Mutating a nanobody against a bacterial YcfA family protein

The starting design is a nanobody that sits against a helix and neighbouring strands of a bacterial YcfA family protein. Both chains are numbered sequentially, without antibody numbering. All structures and binding outcomes here are computed, and none has been measured.

Target: MTKIPRVSAKDLIKFLNKRGFIFISQKGSHIKLRKLSPIKQTIIIPNHKIIRPGTLNNILKKVGITNQELIELLRN

Starting design: QVQLQESGGGLVQPGGSLRLSCAASGRISSARNSSWFRQAPGKEREFVAVALGDGSRTFYADSVQGRFTVSRDDAKNTVYLQMNSLKPEDTAVYYCAISFIVRGSPYNVYWGQGTQVTVSS

This is the structural model for those sequences.
Amino acid sequence: MTKIPRVSAKDLIKFLNKRGFIFISQKGSHIKLRKLSPIKQTIIIPNHKIIRPGTLNNILKKVGITNQELIELLRN
Amino acid sequence: QVQLQESGGGLVQPGGSLRLSCAASGRISSARNSSWFRQAPGKEREFVAVALGDGSRTFYADSVQGRFTVSRDDAKNTVYLQMNSLKPEDTAVYYCAISFIVRGSPYNVYWGQGTQVTVSS
């Protein structure tokens, strides 16, 4: 899969904040985010400068975001 | 480096109100999340409220929805938590937590030292 962008934890968190995911806690290198509305959902983000493509893909699938949606939002 | 100083805690009767303040040494206009957490004795620290970005979007824990209001005043570099209809279950140390998105830096959250809120008759 060569379509998925290389992103940092802070870039992904910035994007997920726009989707209503908020910081809840951090344990070591793992950051917990939670979407409270309309339906509660919890995800874990590794606090890395570049998130491995497999990990990023799993996170995007879990939150229902396509690679193109991520690419579009990271542009601006 | 950002330093956070909470104030406004104290003893209040059930049904009462308090307003907590969190003064920041850095510009909160660049903050991504301006949050409040609390920790009761023997419990883990839990999320209370957050103001995202410029503060126009807010989210609350179910237990405080409709009773607490988070806000920020960028001119005063301060985040507030207005707490109404207080219950004994709200008794805790309240912490301000602010995250910033700074170019070239890792994701960081800065914490205050906490302010005690006690709701008791």
């Amino acid at each position: 899969m060569t379509k998925i962008p290389r992103v940092s934890a802070k870039d992904l968190i910035k994007f997920l904040n726009k989707r209503g995911f908020i910081f809840i806690s951090q344990k070591g290198s793992h950051i917990k985010l939670r979407k409270l509305s309309p339906i509660k959902q919890t995800i874990i983000i590794p606090n890395h400068k570049i998130i491995r493509p497999g990990t990023l893909n799993n996170i995007l699938k879990k939150v229902g975001i396509t690679n193109q949606e991520l690419i579009e939002l990271l542009r601006n | 480096q950002v330093q956070l100083q909470e104030s406004g805690g104290g003893l209040v009767q059930p049904g009462g109100s308090l307003r907590l303040s969190c003064a920041a040494s850095g510009r909160i206009s660049s903050a991504r999340n301006s949050s409040w957490f609390r920790q009761a004795p023997g419990k883990e620290r839990e999320f209370v409220a957050v103001a995202l970005g410029d503060g126009s979007r807010t989210f609350y824990a179910d237990s405080v929805q409709g009773r607490f209001t988070v806000s920020r005043d960028d001119a005063k570099n301060t985040v507030y938590l207005q707490m109404n209809s207080l219950k004994p279950e709200d008794t805790a140390v309240y912490y301000c937590a602010i995250s910033f998105i700074v170019r070239g830096s890792p994701y960081n959250v800065y914490w205050g030292q906490g302010t005690q809120v006690t709701v008791s008759s």

The binder's framework residues Phe37, Phe47, and Trp111 cover a hydrophobic patch formed by target Ile22, Phe23, Ile24, and Leu36. Its three binding loops, CDR1 to CDR3, reach the helix bearing target Lys10, Lys14, Asn17, and Lys18. Each variant is compared with the parent sequence, the best design so far.

How would Ala31 to Glu change the binder's engagement with the target? This CDR1 alanine has no lasting contact. The mutation greatly strengthens predicted engagement and is carried forward. Glu31 forms a salt bridge with target Lys14, while binder Arg32 stops packing against that lysine. Binder Asn33 gains a hydrogen bond to target Asn17, and binder Ile101 meets target Lys14. Pairing the lysine with an opposite charge probably explains the gain.

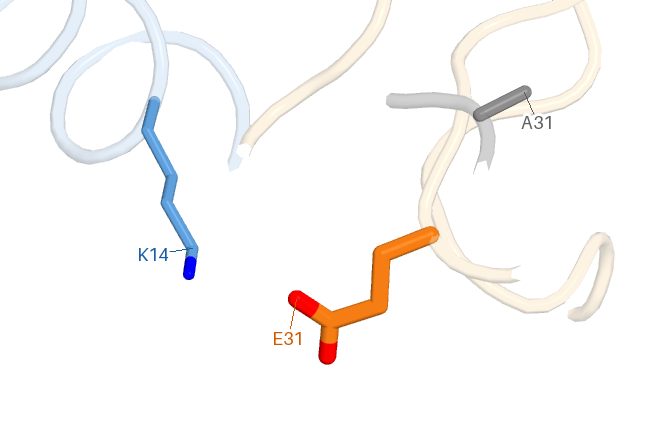
Ala31 to Glu beside target Lys14, with the old binder laid onto the new pose, the old side chain gray, the new one orange, and the target blue. Dashes in these pictures mark polar contacts in a single prediction; the text goes by what most predictions agree on, which may be fewer bonds.

In CDR3, Ile101 rests against target Lys14 and Pro106 grazes target Lys10. Does a variant with Ile101 to Lys and Pro106 to Trp lose affinity? Yes, predicted affinity falls sharply, and the parent stays. No reliable pose emerges. Another positive charge among the target's lysines may be unwelcome, though the bulky tryptophan could also be responsible.

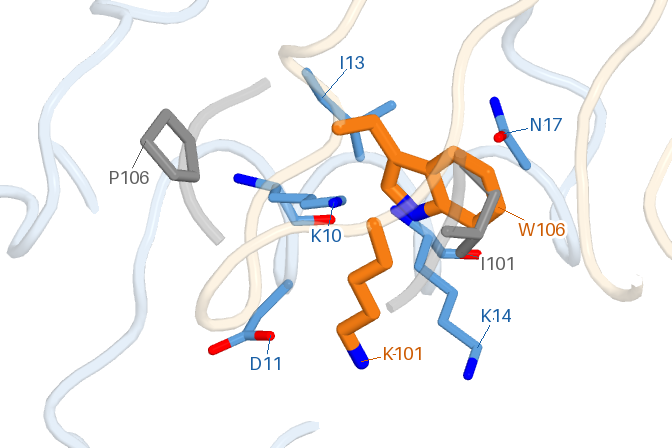
Ile101 to Lys and Pro106 to Trp, laid onto the parent's pose near target Lys10, Ile13, and Lys14.

In CDR2, Arg57 hydrogen bonds to the backbone of target Asn17 and Lys18, and Phe59 lies against target Gly20 and Ile22. If the binder carried Arg57 to Tyr and Phe59 to Leu, would binding get stronger? No, it is predicted to weaken, so both are dropped. Tyr57 finds no steady partner, and Leu59 only brushes the phenylalanine's former neighbours. Either loss could matter.

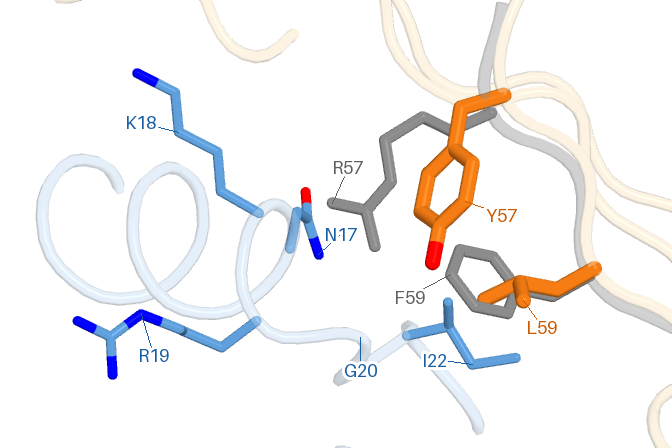
Arg57 to Tyr and Phe59 to Leu near target Asn17, Lys18, Gly20, and Ile22.

Relative to the parent, is a variant with Ile101 to Leu and Val102 to Gly a tighter or looser binder? Ile101 packs against target Lys14, and the backbone of Val102 hydrogen bonds to target Lys10. The prediction is tighter, and both mutations are kept. Leu101 and Gly102 make the same contacts as before, which leaves the gain unexplained.

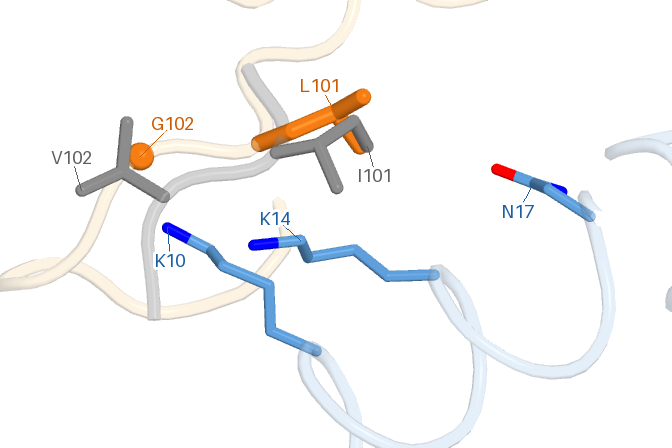
Ile101 to Leu and Val102 to Gly near target Lys10, Lys14, and Asn17.

Val109 in CDR3 sits against target Phe23. How would Val109 to His change engagement? It weakens modelled engagement, so valine stays. Histidine still meets Phe23, but binder Tyr107 loses its packing against target Lys10. A larger, more polar ring may fit this hydrophobic spot poorly and disturb the loop.

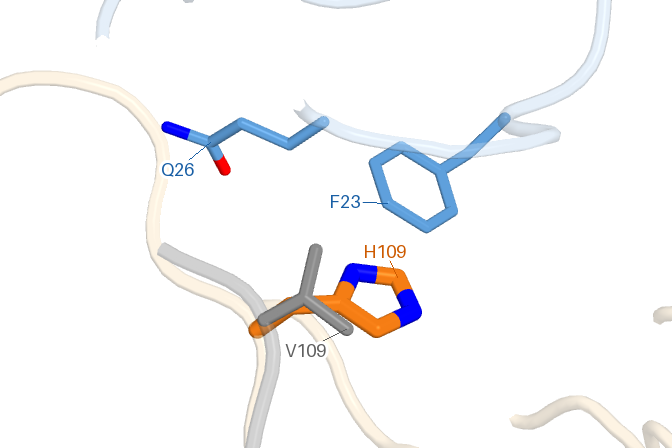
Val109 to His near target Phe23 and Gln26.

Does a variant with Arg57 to Trp and Tyr107 to Glu lose affinity? Arg57 binds the backbone of target Asn17 and Lys18. Tyr107, in CDR3, nestles among target Lys10, Ile13, Phe23, and Ile31, with its backbone bonded to target Asn47. Yes, the predicted loss is large, and neither mutation is kept. The pose becomes uncertain, plausibly because arginine's hydrogen bonds are removed while a charge enters a largely hydrophobic site.

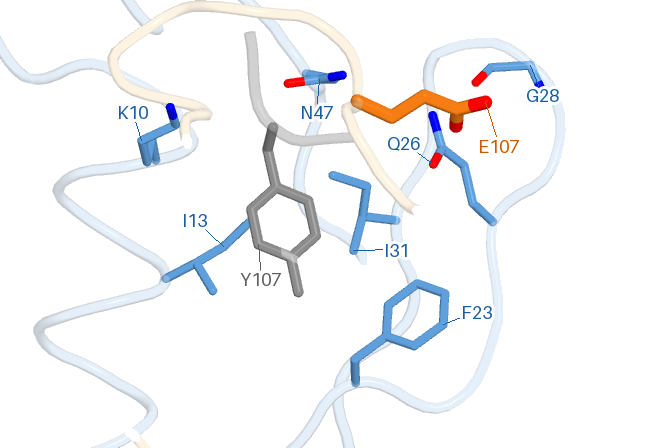
Tyr107 to Glu, laid onto the parent's pose near target Lys10, Ile13, Phe23, and Ile31.

Val50 in CDR2 touches target Ile22, and Tyr107 fills the site beside target Phe23. If the binder carried Val50 to Tyr and Tyr107 to Phe, would binding get stronger? No, computed binding weakens, and the parent stands. Phe107 keeps the tyrosine's contacts, while Tyr50 reaches target Asn17, Ile22, and Phe23, hydrogen bonding to Asn17. These contacts do not explain the decline, though crowding at position 50 or the missing hydroxyl at 107 might.

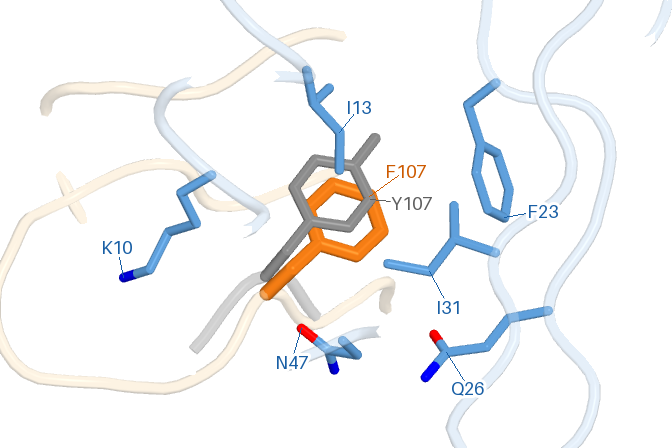
Tyr107 to Phe among target Lys10, Ile13, Phe23, and Ile31.

Leu101 leans on target Lys14. Is the Leu101 to Gly variant tighter or looser than the parent? Neither, as predicted affinity is about the same, and leucine is retained. The backbone hydrogen bond to target Lys10 moves from binder Gly102 to Gly101, and the backbone of binder Gly104 and Ser105 bonds to target Ser8, Lys10, and Asp11. These bonds may offset the lost packing.

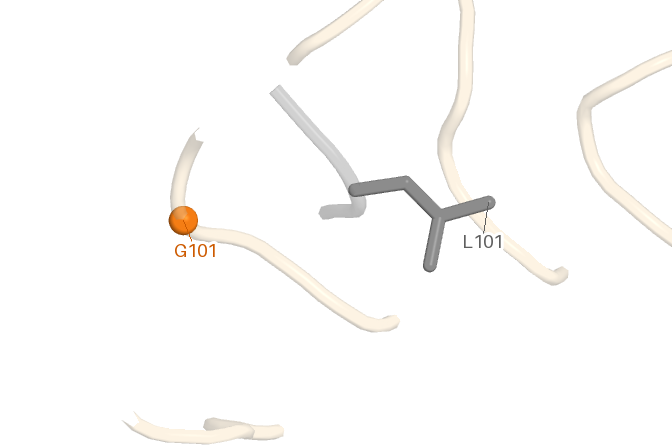
Leu101 to Gly, with the old binder laid onto the new pose and no target residue close enough to draw.

How would Pro106 to Ile with Tyr107 to Asn change engagement? The proline skims target Lys10 and Asn47, while the tyrosine packs against target Lys10, Ile13, Phe23, and Ile31. Predicted engagement weakens greatly, and both are discarded. Ile106 hardly reaches target Asn47, and Asn107 makes only glancing contacts. A small polar side chain probably leaves the hydrophobic site underfilled, although losing proline may contribute.

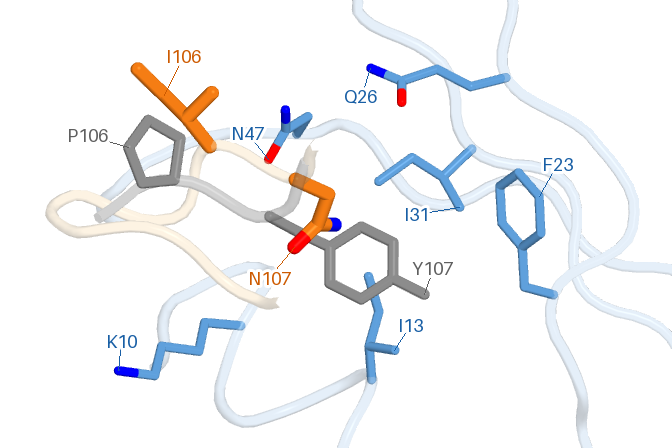
Pro106 to Ile and Tyr107 to Asn near target Ile13, Phe23, Ile31, and Asn47.

Leu52 in CDR2 rests on target Asn17, and Tyr107 holds its site by target Ile13 and Phe23. Does a variant with Leu52 to Trp and Tyr107 to Ser lose affinity? Yes, it is expected to lose a great deal, so the parent remains. There is no trustworthy pose. Serine cannot replace the ring's packing, and tryptophan may be too large against the helix.

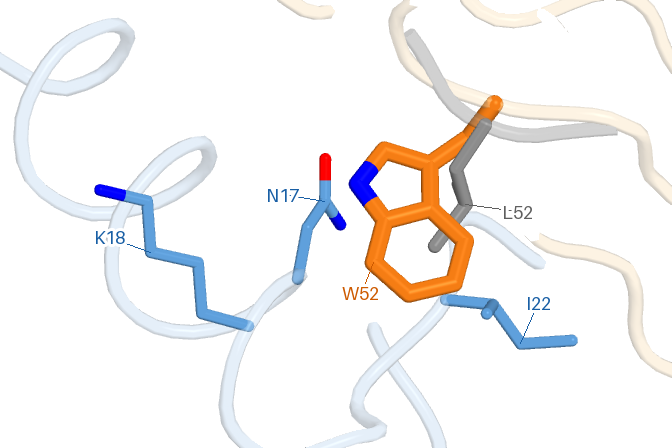
Leu52 to Trp, laid onto the parent's pose near target Asn17, Lys18, and Ile22.

If the binder carried Leu52 to Pro and Phe59 to Leu, would binding get stronger? Leu52 contacts target Asn17, and Phe59 covers target Gly20 and Ile22. No, modelled binding is much weaker, and neither is adopted. Pro52 has no stable contact, Leu59 scarcely meets the target, and binder Arg57 loses its bond to target Lys18. CDR2 appears to loosen its hold, despite new packing between binder Ser105 and target Lys49.

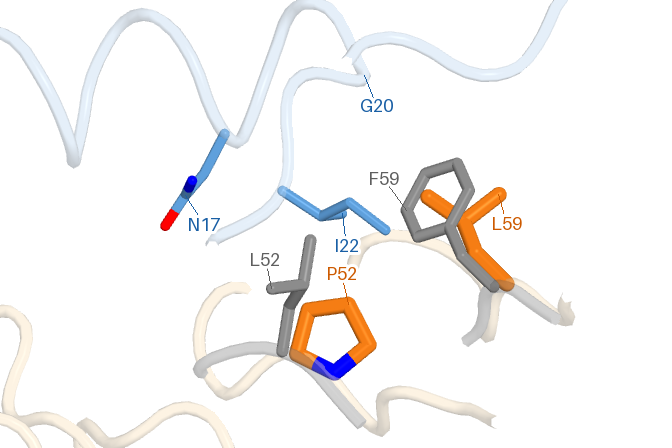
Leu52 to Pro and Phe59 to Leu near target Asn17, Gly20, and Ile22.

Gly53 in CDR2 has no consistent contact, and Phe100 in CDR3 only grazes target Lys10. With Gly53 to Trp and Phe100 to Asp, is the binder tighter or looser? Tighter, by prediction, and this variant becomes the parent. Trp53 lies across target Lys14, Asn17, and Lys18, and Asp100 forms a salt bridge with target Lys10. Binder Leu52 and Leu101 also gain packing. Lysine offers both a hydrocarbon stem for a ring and a charged tip for an acid, so either mutation could help.

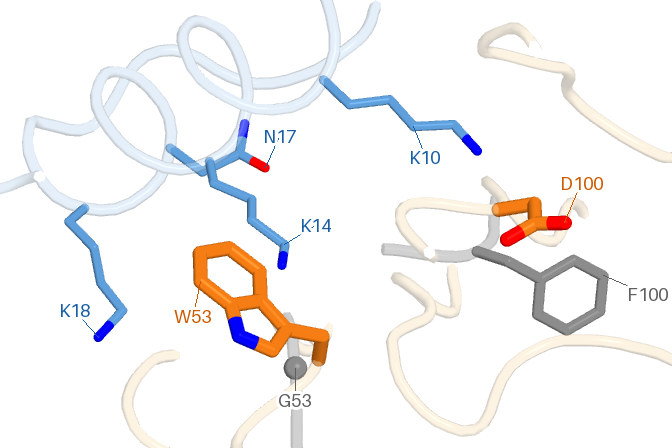
Gly53 to Trp and Phe100 to Asp near target Lys10, Lys14, Asn17, and Lys18.

Pro106 brushes target Lys10 and Asn47, and Tyr107 packs against target Lys10, Ile13, Phe23, and Ile31. How would Pro106 to Arg with Tyr107 to Leu change engagement? Computed engagement is about unchanged, and the parent is kept. Leu107 preserves the packing except at Lys10, and Arg106 meets target Asn47 and His48, but binder Asp100 loses its salt bridge. Hydrophobic bulk may suffice at 107, though the arginine could be compensating.

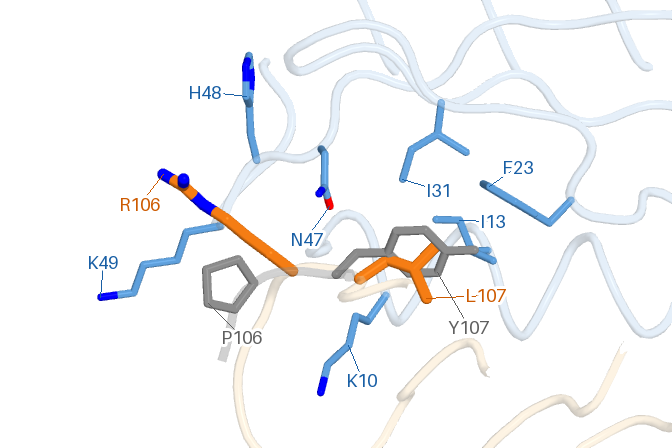
Pro106 to Arg and Tyr107 to Leu near target Ile13, Phe23, Ile31, Asn47, and His48.

Does a variant with Phe59 to Ala and Leu101 to Gly lose affinity? Phe59 covers target Gly20 and Ile22, while Leu101 now contacts target Ile13 and Lys14. Yes, predicted affinity drops steeply, and both are rejected. The small replacements hardly touch the target. Binder Asp54 loses its salt bridge with target Lys18, although binder Asp62 gains one with target Lys40. Gly101 was tolerated in an earlier parent, making the missing ring the likelier cause.

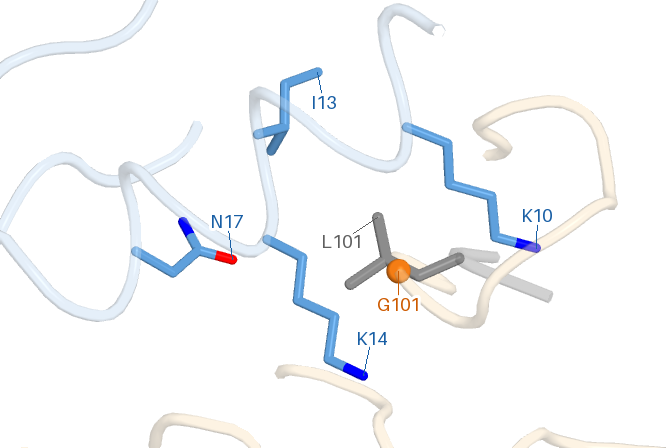
Leu101 to Gly near target Lys10, Ile13, Lys14, and Asn17.

Leu52 now packs against target Asn17 and Lys18. If the binder carried Leu52 to Phe, would binding get stronger? No, it is predicted to weaken, so leucine stays. The ring trades target Lys18 for Ile22, which binder Val50 no longer touches, and the salt bridges of binder Asp54 and Asp100 disappear. The extra bulk probably shifts the fit.

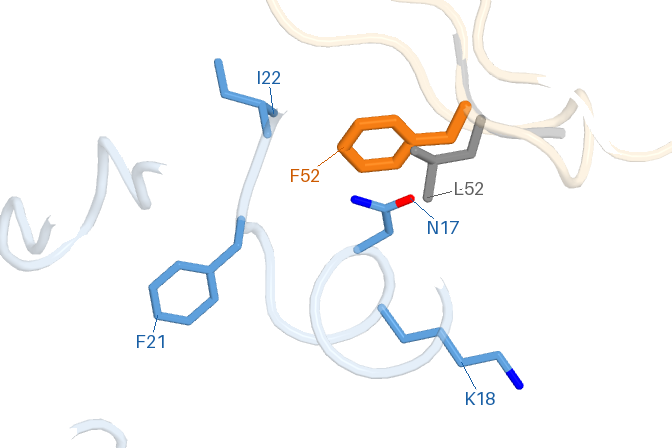
Leu52 to Phe near target Asn17, Lys18, and Ile22.

The backbone of Gly102 hydrogen bonds to target Lys10. Is the Gly102 to Leu variant tighter or looser? Neither, since modelled affinity roughly matches the parent's, and glycine remains. The bond survives, presumably because it needs no particular side chain. Binder Asp100 swaps its salt bridge for a backbone bond to target Lys10, while binder Arg103 pairs with target Asp11.

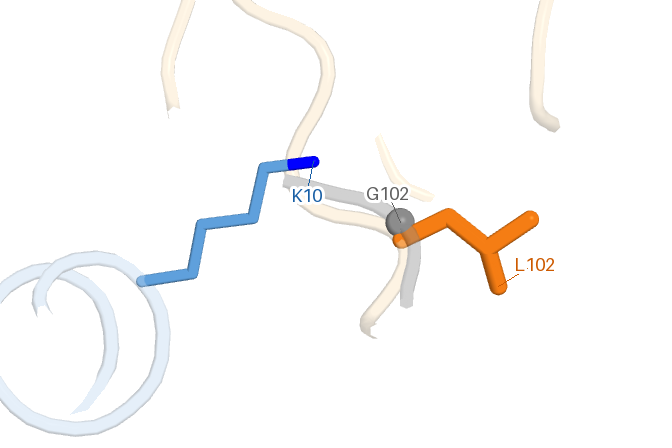
Gly102 to Leu beside target Lys10.

The best design overall carries Ala31 to Glu, Gly53 to Trp, Phe100 to Asp, Ile101 to Leu, and Val102 to Gly. It has a confidently modelled interface and is predicted to bind far better than the start.

Final design: QVQLQESGGGLVQPGGSLRLSCAASGRISSERNSSWFRQAPGKEREFVAVALWDGSRTFYADSVQGRFTVSRDDAKNTVYLQMNSLKPEDTAVYYCAISDLGRGSPYNVYWGQGTQVTVSS

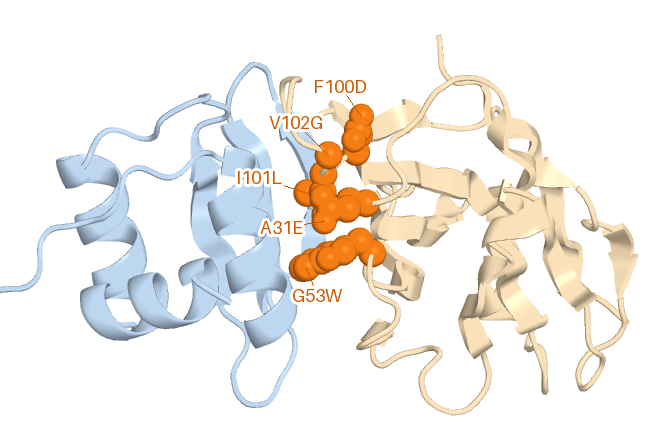
The whole final complex, with the target pale blue, the binder pale orange, and side chains that differ from the start as orange spheres.

The predictions favor a binder that pairs acids with the target's helix lysines: Glu31 with Lys14, Asp54 with Lys18, and Asp100 with Lys10. Of these, only Glu31 was tested alone. Binder Trp53 and Leu52 pack along the same helix, and binder Arg57 bonds to its backbone. The hydrophobic surface around target Ile22, Phe23, and Ile24 suits the binder's framework aromatics, Phe59, and compact valines at 50 and 109. Binder position 107 appears to need a sizeable hydrophobic side chain, whereas 102 is permissive.

The predictions disfavor phenylalanine at binder position 52 and histidine at 109. Judging only from combined mutations, they also argue against shrinking Phe59, replacing Arg57 with an aromatic, putting tyrosine at 50, lysine at 101, or tryptophan or proline at 52, and placing a small polar or acidic residue at 107.